Nanobody edits against a bacterial DUF4242 protein

The target was a bacterial DUF4242 domain-containing protein.

Target sequence: MDRYVVERTLPGAGSLSEQELHDISAKSNEVLAGMDDIAWVESYVTDDKLYCVYEADDPAQIEQHAAEGGFPCDRVSAVRGTISPESGR

Starting nanobody: EVQLVESGGGLVQPGGSLRLSCAASGFPSKFAIMSWVRQAPGKGLEWIGRIIFDDLKAYNPSLKSLVTISRDNSKNTLYLQMNSLRAEDTATYYCAKEERSSSGYYGYYDRLDYWGQGTTVTVSS

The predicted pose of the binder on its target:
């Protein structure tokens, strides 16, 4: 599986309550339960945008997840590498 | 340009039902966080609920049993179904859209920058 970062524009996302975030997460898990070769890693919720991280064999599976879950899918970017404070040592 | 136009208000008897509509233009409403809010005469704003993404809904707990929010993406239209109406439900009903926030405060109403003109519901015998 390769890793992908997905951008989802959602004006006002930073105001979502804990219950609303739970419900979003539950919907995502429900859709993923019917899919193979895709795993949700985590998502970052910012003021007006979500950045979601998946592992998948094909980015088409990420688009299928978005279509079935009713989530925006602005851009899917393949992760080509990572850097961190440790990588500069 | 974002525009929101509410309709469907009017006079209804206690115990009755009514469906309000909000025609949206200038943005793809399918993904927008959209809200219903009401204001009774001489009272403050009361949040009714909102819809997130395609079909996730959150409601004011005190109104949850009386209202249902839905969306028809083919018509770019948001709905508020109200049942078992009482005189205390007399109000002007607004739909509103979350605006992209700038830095700073995230007060509940500070994020509702686009409002319709409202539709008036009167519950009376």
């Amino acid at each position: 599986m390769d890793r992908y970062v997905v951008e989802r524009t959602l004006p006002g996302a930073g105001s979502l309550s804990e219950q609303e975030l739970h419900d979003i997460s539950a919907k995502s898990n429900e859709v993923l339960a019917g899919m193979d070769d895709i795993a949700w890693v985590e998502s970052y919720v910012t003021d007006d945008k979500l950045y979601c991280v998946y592992e998948a064999d094909d980015p088409a599976q990420i688009e299928q997840h978005a279509a079935e879950g009713g989530f925006p899918c602005d851009r899917v970017s393949a992760v080509r590498g990572t850097i961190s404070p440790e990588s500069g040592r | 340009e974002v525009q929101l136009v509410e309709s469907g208000g009017g006079l209804v008897q206690p115990g009755g039902s009514l469906r309000l509509s909000c025609a949206a233009s200038g943005f793809p409403s399918k993904f927008a966080i959209m809200s219903w809010v009401r204001q009774a005469p001489g009272k403050g704003l009361e949040w009714i609920g909102r819809i997130i993404f395609d079909d996730l809904k959150a409601y004011n707990p005190s109104l949850k049993s009386l209202v249902t929010i839905s969306r028809d993406n083919s018509k770019n239209t948001l709905y508020l179904q109200m049942n078992s109406l009482r005189a205390e439900d007399t109000a002007t009903y607004y739909c509103a859209k979350e605006e992209r926030s700038s830095s700073g405060y995230y007060g509940y109403y500070d994020r509702l920058d686009y409002w319709g003109q409202g539709t008036t519901v009167t519950v009376s015998s």

All structures and binding changes here were predicted by computation, not measured.

1. The binder edits Phe31→Asp/Phe53→Val/Arg100→Ser/Ser101→Thr were predicted to be severely damaging relative to the starting design, the initial reference. Both phenylalanines had rested against target Phe71 and Pro72, with Phe53 also reaching target Leu10 and Ile24, while Arg100 and Ser101 had met target Asp48. The variant could not be placed reliably, plausibly because it lost aromatic cover of a hydrophobic patch.

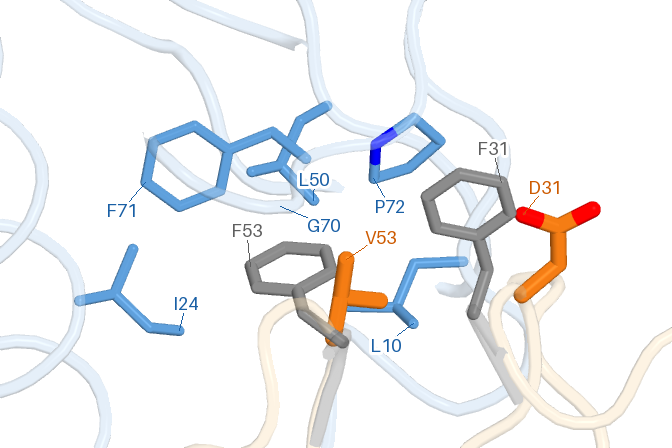
Phe53→Val/Phe31→Asp overlaid on the reference pose, with old side chains gray, new ones orange, and target residues including Leu10, Phe71 and Pro72 blue. Throughout, dashed lines are the polar contacts of just the one model drawn; the discussion ignores those that don't recur across predictions.

2. The calculation strongly disfavored Ile33→Trp/Phe53→Thr/Ala58→Tyr/Arg111→Gln. Ile33 had touched target Leu10 and Gly12, Ala58 target Glu20, and Arg111 target Ser15. No dependable complex emerged; crowding at binder positions 33 and 58 and loss of the Phe53 ring were both possible causes.

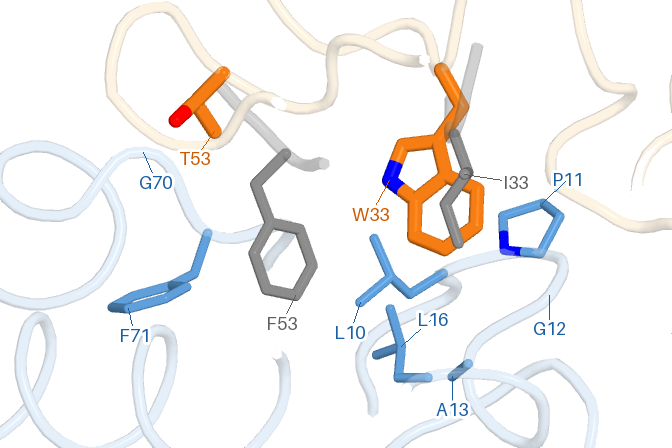
Ile33→Trp/Phe53→Thr near target Leu10, Gly12 and Phe71.

3. With Arg50→Gln/Glu98→Ile/Ser101→Asp, the nanobody was predicted to bind far more weakly. Arg50 had formed a salt bridge to target Glu20 and a hydrogen bond to the backbone of target Ser15. The new arrangement was uncertain, but neutral glutamine could not keep that bridge, and Asp101 may have been repelled by target Asp48.

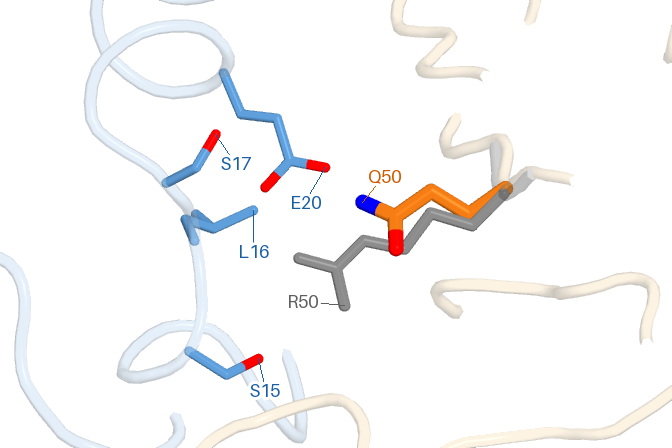
Arg50→Gln overlaid on the reference pose, beside target Ser15 and Glu20.

4. Phe31→Tyr/Tyr106→Glu/Arg111→Ala was predicted to be tolerated, without a gain that would change the reference. Tyr31 kept the ring's contacts with target Phe71 and Pro72 and added target Gly70. Tyr106's marginal contact with target Asp47 and Arg111's contact with target Ser15 disappeared, suggesting that neither was essential.

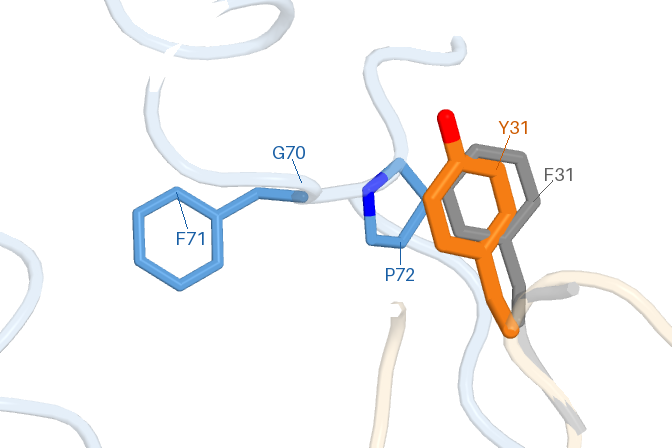
Phe31→Tyr with target Gly70, Phe71 and Pro72.

5. Ile33→Glu/Phe53→Ile/Tyr106→Glu was heavily disfavored by the calculation, which found no convincing binding mode. Since Glu106 had appeared in a tolerated variant, the likelier causes were a charge near nonpolar target Leu10 and a branched side chain replacing the broad Phe53 ring.

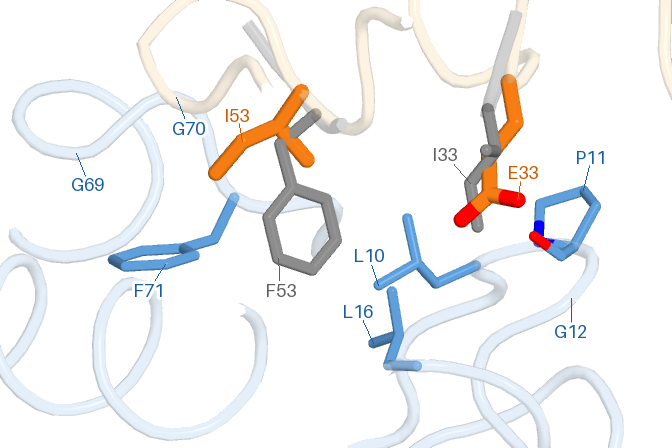
Phe53→Ile/Ile33→Glu near target Leu10, Gly12 and Phe71.

6. Much weaker binding was predicted for Ile33→Met/Arg50→Ser. Serine, short and uncharged, could not reproduce arginine's salt bridge to target Glu20. With the complex unresolved, however, a cost from methionine could not be excluded.

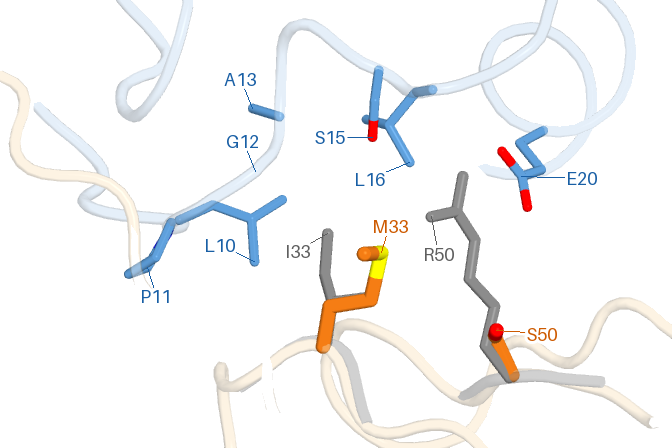
Ile33→Met/Arg50→Ser overlaid on the reference pose, near target Gly12, Ser15 and Glu20.

7. Ile33→Met/Ile52→Val/Ala58→Tyr was predicted to be damaging. Ile52 had lain against target Leu16 and Glu20, and Ala58 against the same glutamate. Valine may have underfilled its space, or the other edits may have crowded theirs; the modelled placement was too uncertain to tell.

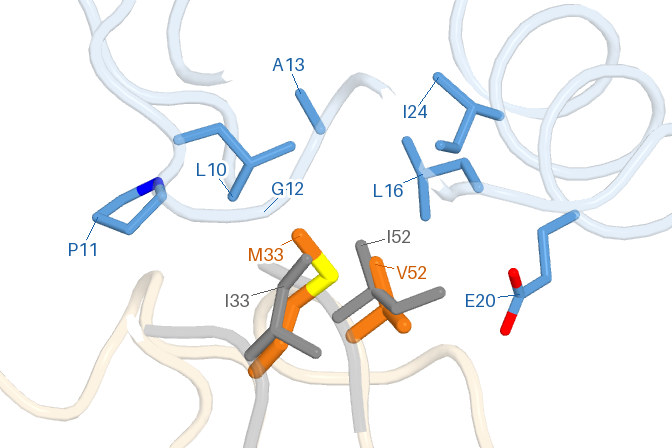
Ile33→Met/Ile52→Val with target Leu10, Leu16 and Glu20.

8. The calculation sharply disfavored Phe31→Trp/Ile52→Tyr. Both edits enlarged side chains already in contact, the first with target Phe71 and Pro72, the second with target Leu16 and Glu20. No reliable fit was found, perhaps for lack of room.

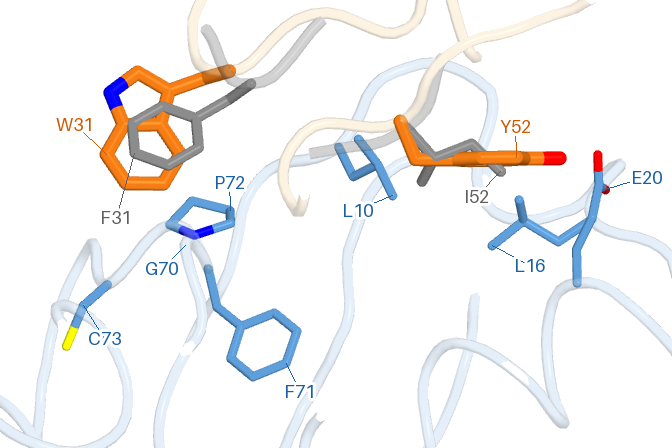
Phe31→Trp/Ile52→Tyr overlaid on the reference pose, near target Leu16, Glu20, Phe71 and Pro72.

9. Asp54→Ala/Glu99→Asp/Ser101→His was predicted to be advantageous and became the reference. Ala54 kept the backbone-to-backbone hydrogen bond with target Gly70, Asp99 stayed peripheral, and position 101 lost its backbone hydrogen bond to target Asp48. Elsewhere, Ile52 reached target Ile24 and Glu98 hydrogen-bonded to target Ser15, while Ile33 left target Leu10 and Asp55 lost its salt bridge to target Lys27. The interface may have settled into a better fit, but no single edit could be credited.

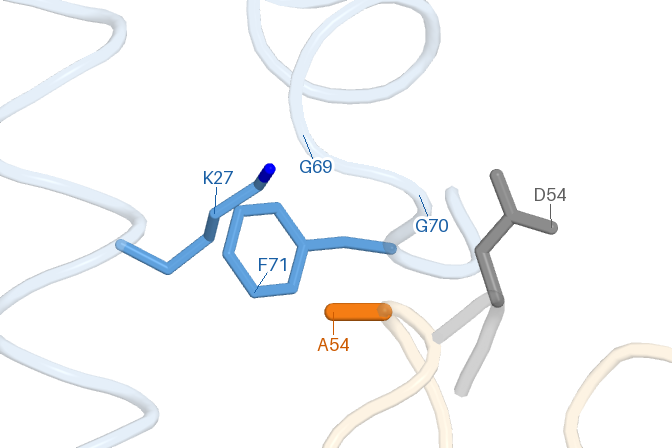
Asp54→Ala beside target Lys27 and Gly70.

10. Phe31→Tyr/Ala54→Val gave a variant predicted to bind more weakly than the new reference. Tyr31 lacked the contact that Phe31 now made with target Gly70. Val54 touched that glycine but lost the backbone hydrogen bond, so its branched side chain may have held the backbones apart.

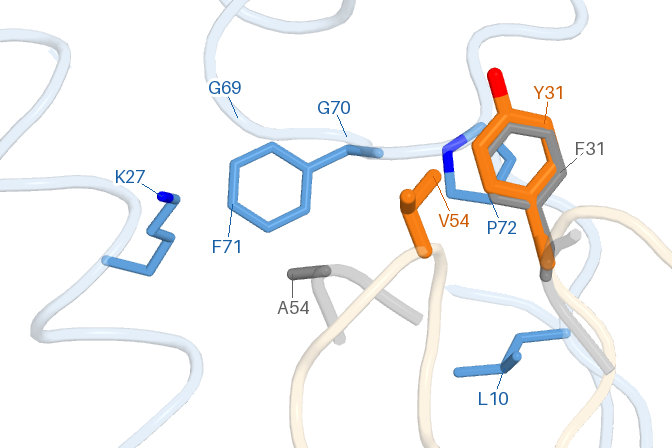
Phe31→Tyr/Ala54→Val with target Gly70, Phe71 and Pro72.

11. Phe31→Trp/Ile52→Asn/Glu98→Ile/Arg100→Phe was predicted to be highly damaging and yielded no trustworthy complex. Polar asparagine probably suited target Leu16 and Ile24 poorly, and isoleucine could not supply Glu98's hydrogen bond to target Ser15. The new rings may have added to the cost.

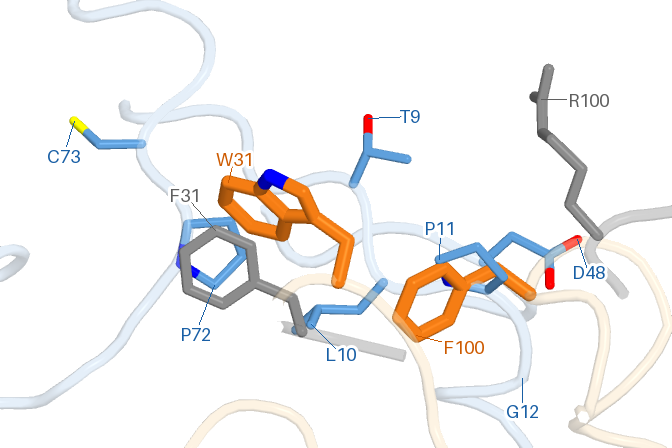
Phe31→Trp/Arg100→Phe overlaid on the reference pose, near target Leu10, Asp48 and Pro72.

12. Phe31→Val/Phe53→Tyr/Ala54→Asp/Asp99→Ser was strongly disfavored by the calculation, and its orientation was left in doubt. Asp54 had been accommodated in the starting design, which pointed toward the other edits. Valine offered less surface to target Phe71 and Pro72, and Tyr53 may have buried a hydroxyl among nonpolar side chains.

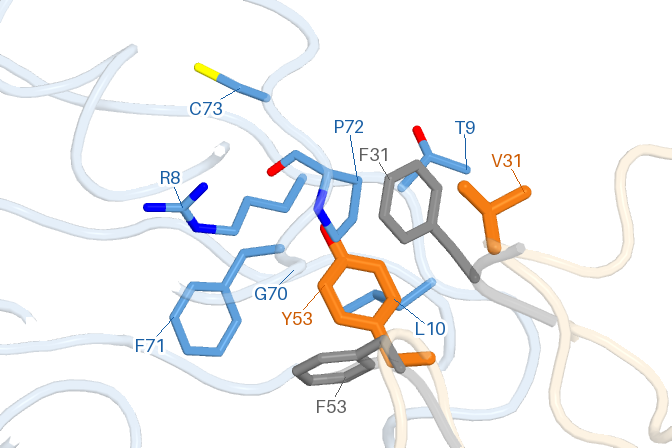
Phe53→Tyr/Phe31→Val overlaid on the reference pose, near target Leu10, Phe71 and Pro72.

13. For Phe31→Val/Ala58→Ile, the prediction was far weaker binding, with no well-defined complex. Removing the ring beside target Phe71 and Pro72, adding nonpolar bulk beside target Glu20, or both could have been responsible.

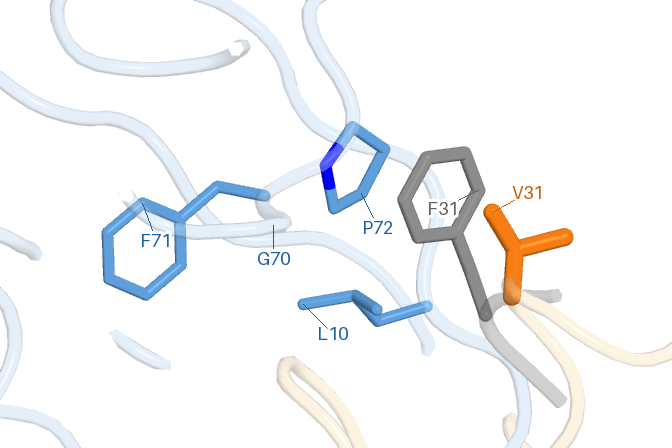
Phe31→Val overlaid on the reference pose, beside target Phe71 and Pro72.

14. Ile33→Leu/Arg50→Leu was predicted to be very damaging. Ile33 had adjoined target Gly12, while Arg50 had hydrogen-bonded to target Ser15 and paired with target Glu20. The variant had no reliable placement, like the earlier ones lacking Arg50, supporting a role for that arginine as a polar anchor.

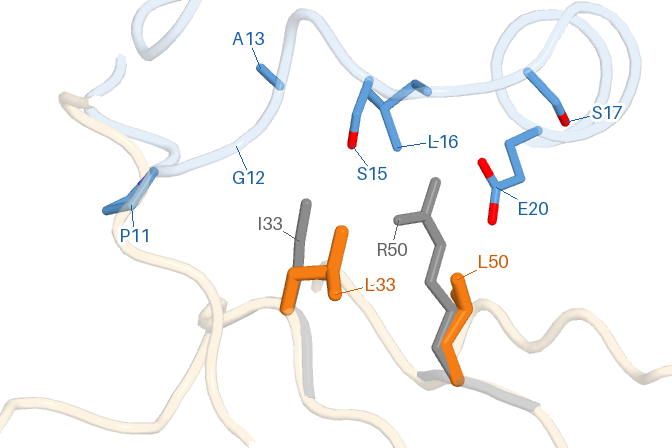
Arg50→Leu/Ile33→Leu overlaid on the reference pose, near target Gly12, Ser15 and Glu20.

15. The calculation disfavored Phe31→Tyr/Ile33→Asp. Position 31 lost contact with target Gly70, and position 33 with target Gly12. Arg50 also lost its hydrogen bonding to target Ser15, and Ala58 parted from target Glu20. A charge at position 33 may thus have disturbed the neighboring interface.

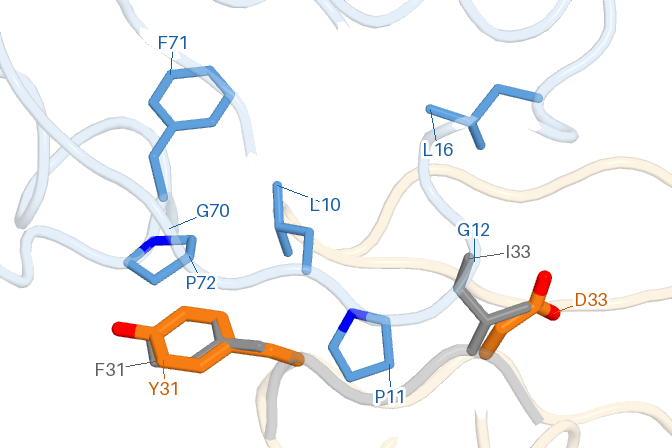
Phe31→Tyr/Ile33→Asp with target Gly12, Gly70 and Phe71.

16. Carrying Ile33→Glu/Phe53→Ile/Ala58→Asp, the nanobody was predicted to bind much more weakly. No credible arrangement was obtained. Besides repeating the suspect edits of trial 5, this variant put a carboxylate at a position facing target Glu20, where repulsion was plausible.

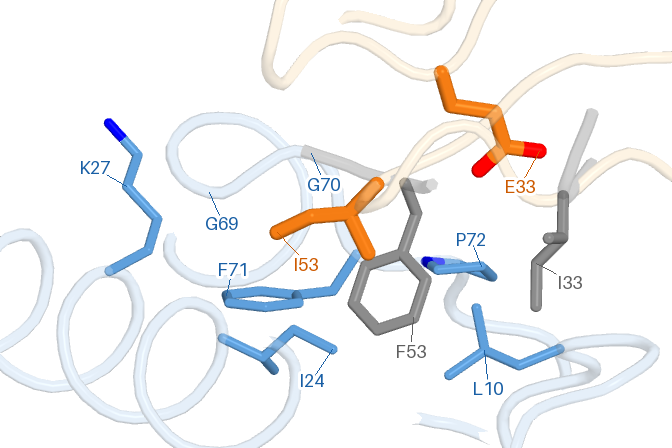
Phe53→Ile/Ile33→Glu near target Leu10, Ile24 and Phe71.

17. The calculation favored Phe31→Tyr/Leu56→Ile, and both edits entered the reference. Tyr31 retained contact with target Gly70, Phe71 and Pro72, and Ile56 with target Asp23 and Ile24, while Arg100 left target Asp48. These contacts did not explain the gain. Tyr31 had also appeared in neutral and disfavored variants, which hinted at a contribution from Ile56 without isolating it.

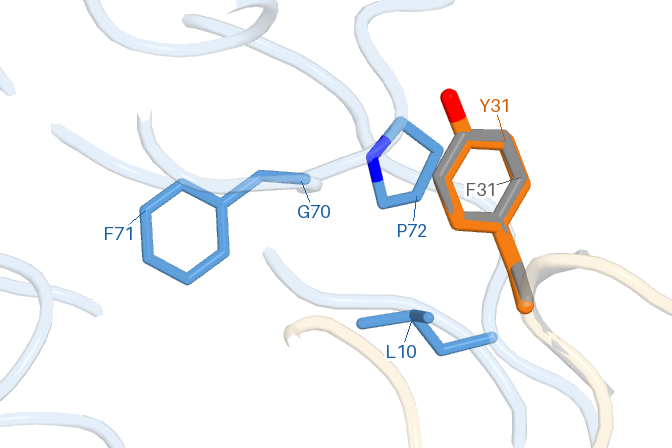
Phe31→Tyr beside target Gly70, Phe71 and Pro72.

18. With Lys57→Thr/Ser102→Val/Ser103→Gly/Tyr109→Leu, the nanobody was predicted to bind more tightly and became the reference. Position 57 only grazed target Asp23, and the others made no persistent target contact before or after. However, His101 now lay against target Gly12, Gly14 and Ser15, suggesting an indirect effect through the shape of the binder's CDR3 loop.

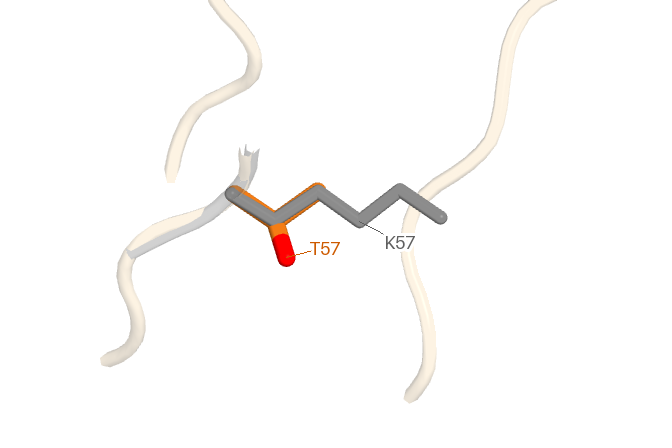
Lys57→Thr, with no target residue near enough to be drawn.

19. Ala58→Ser/Arg111→Ala was predicted to be tolerated, making little difference, and was not carried forward. Ser58 added a hydrogen bond to target Glu20 and Glu98 gained contact with target Gly12, while position 111 lost contact with target Ser15. These effects may have cancelled, or each may have been small.

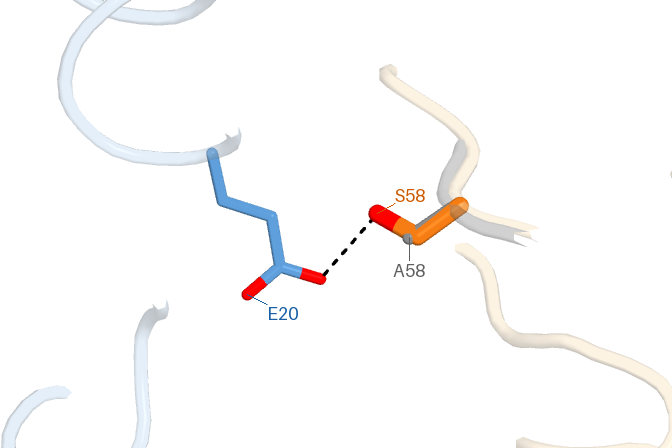
Ala58→Ser beside target Glu20.

The best design came from trial 18 and combined the edits of trials 9, 17 and 18. It was predicted to bind far more tightly than the start, with moderate confidence in the modelled interface.

Final nanobody: EVQLVESGGGLVQPGGSLRLSCAASGFPSKYAIMSWVRQAPGKGLEWIGRIIFADITAYNPSLKSLVTISRDNSKNTLYLQMNSLRAEDTATYYCAKEDRHVGGYYGYLDRLDYWGQGTTVTVSS

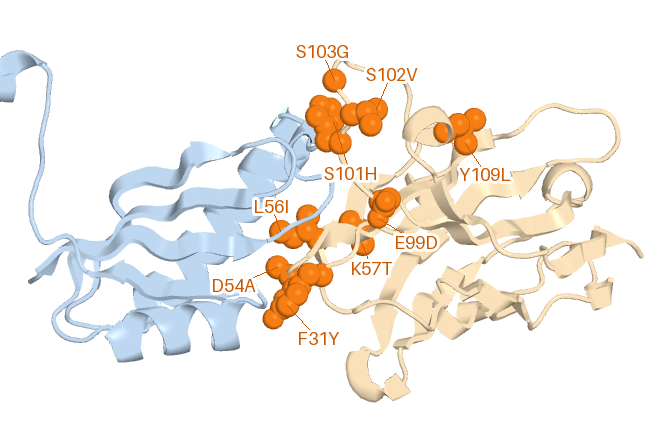
The final complex, with the target pale blue, the binder pale orange, and side chains differing from the start as orange spheres.

The predictions favored a binder that covered the target's hydrophobic surface: Phe53 against target Leu10, Ile24 and Phe71, and tyrosine or phenylalanine at position 31 against target Phe71 and Pro72. Aliphatic side chains completed the fit, with Ile33 at target Gly12, Ile52 at target Leu16, Glu20 and Ile24, and Ile56 at target Asp23 and Ile24.

The favored polar contacts joined positively charged Arg50 to target Glu20 and Ser15, Glu98 to target Ser15, and the backbone of small Ala54 to target Gly70. In the final model, His101 touched target Gly12, Gly14, Ser15 and Asp47 and made a backbone hydrogen bond to target Asp48, which Arg100 also contacted. Binder position 58 suited alanine or serine, while Arg111 appeared dispensable.

The calculations argued against replacing Arg50, Phe53, Ile33 or Ile52, against tryptophan or a nonaromatic residue at 31, against valine at 54, and against bulk or negative charge at 58. Because every trial combined edits, these preferences remained inferences rather than isolated effects.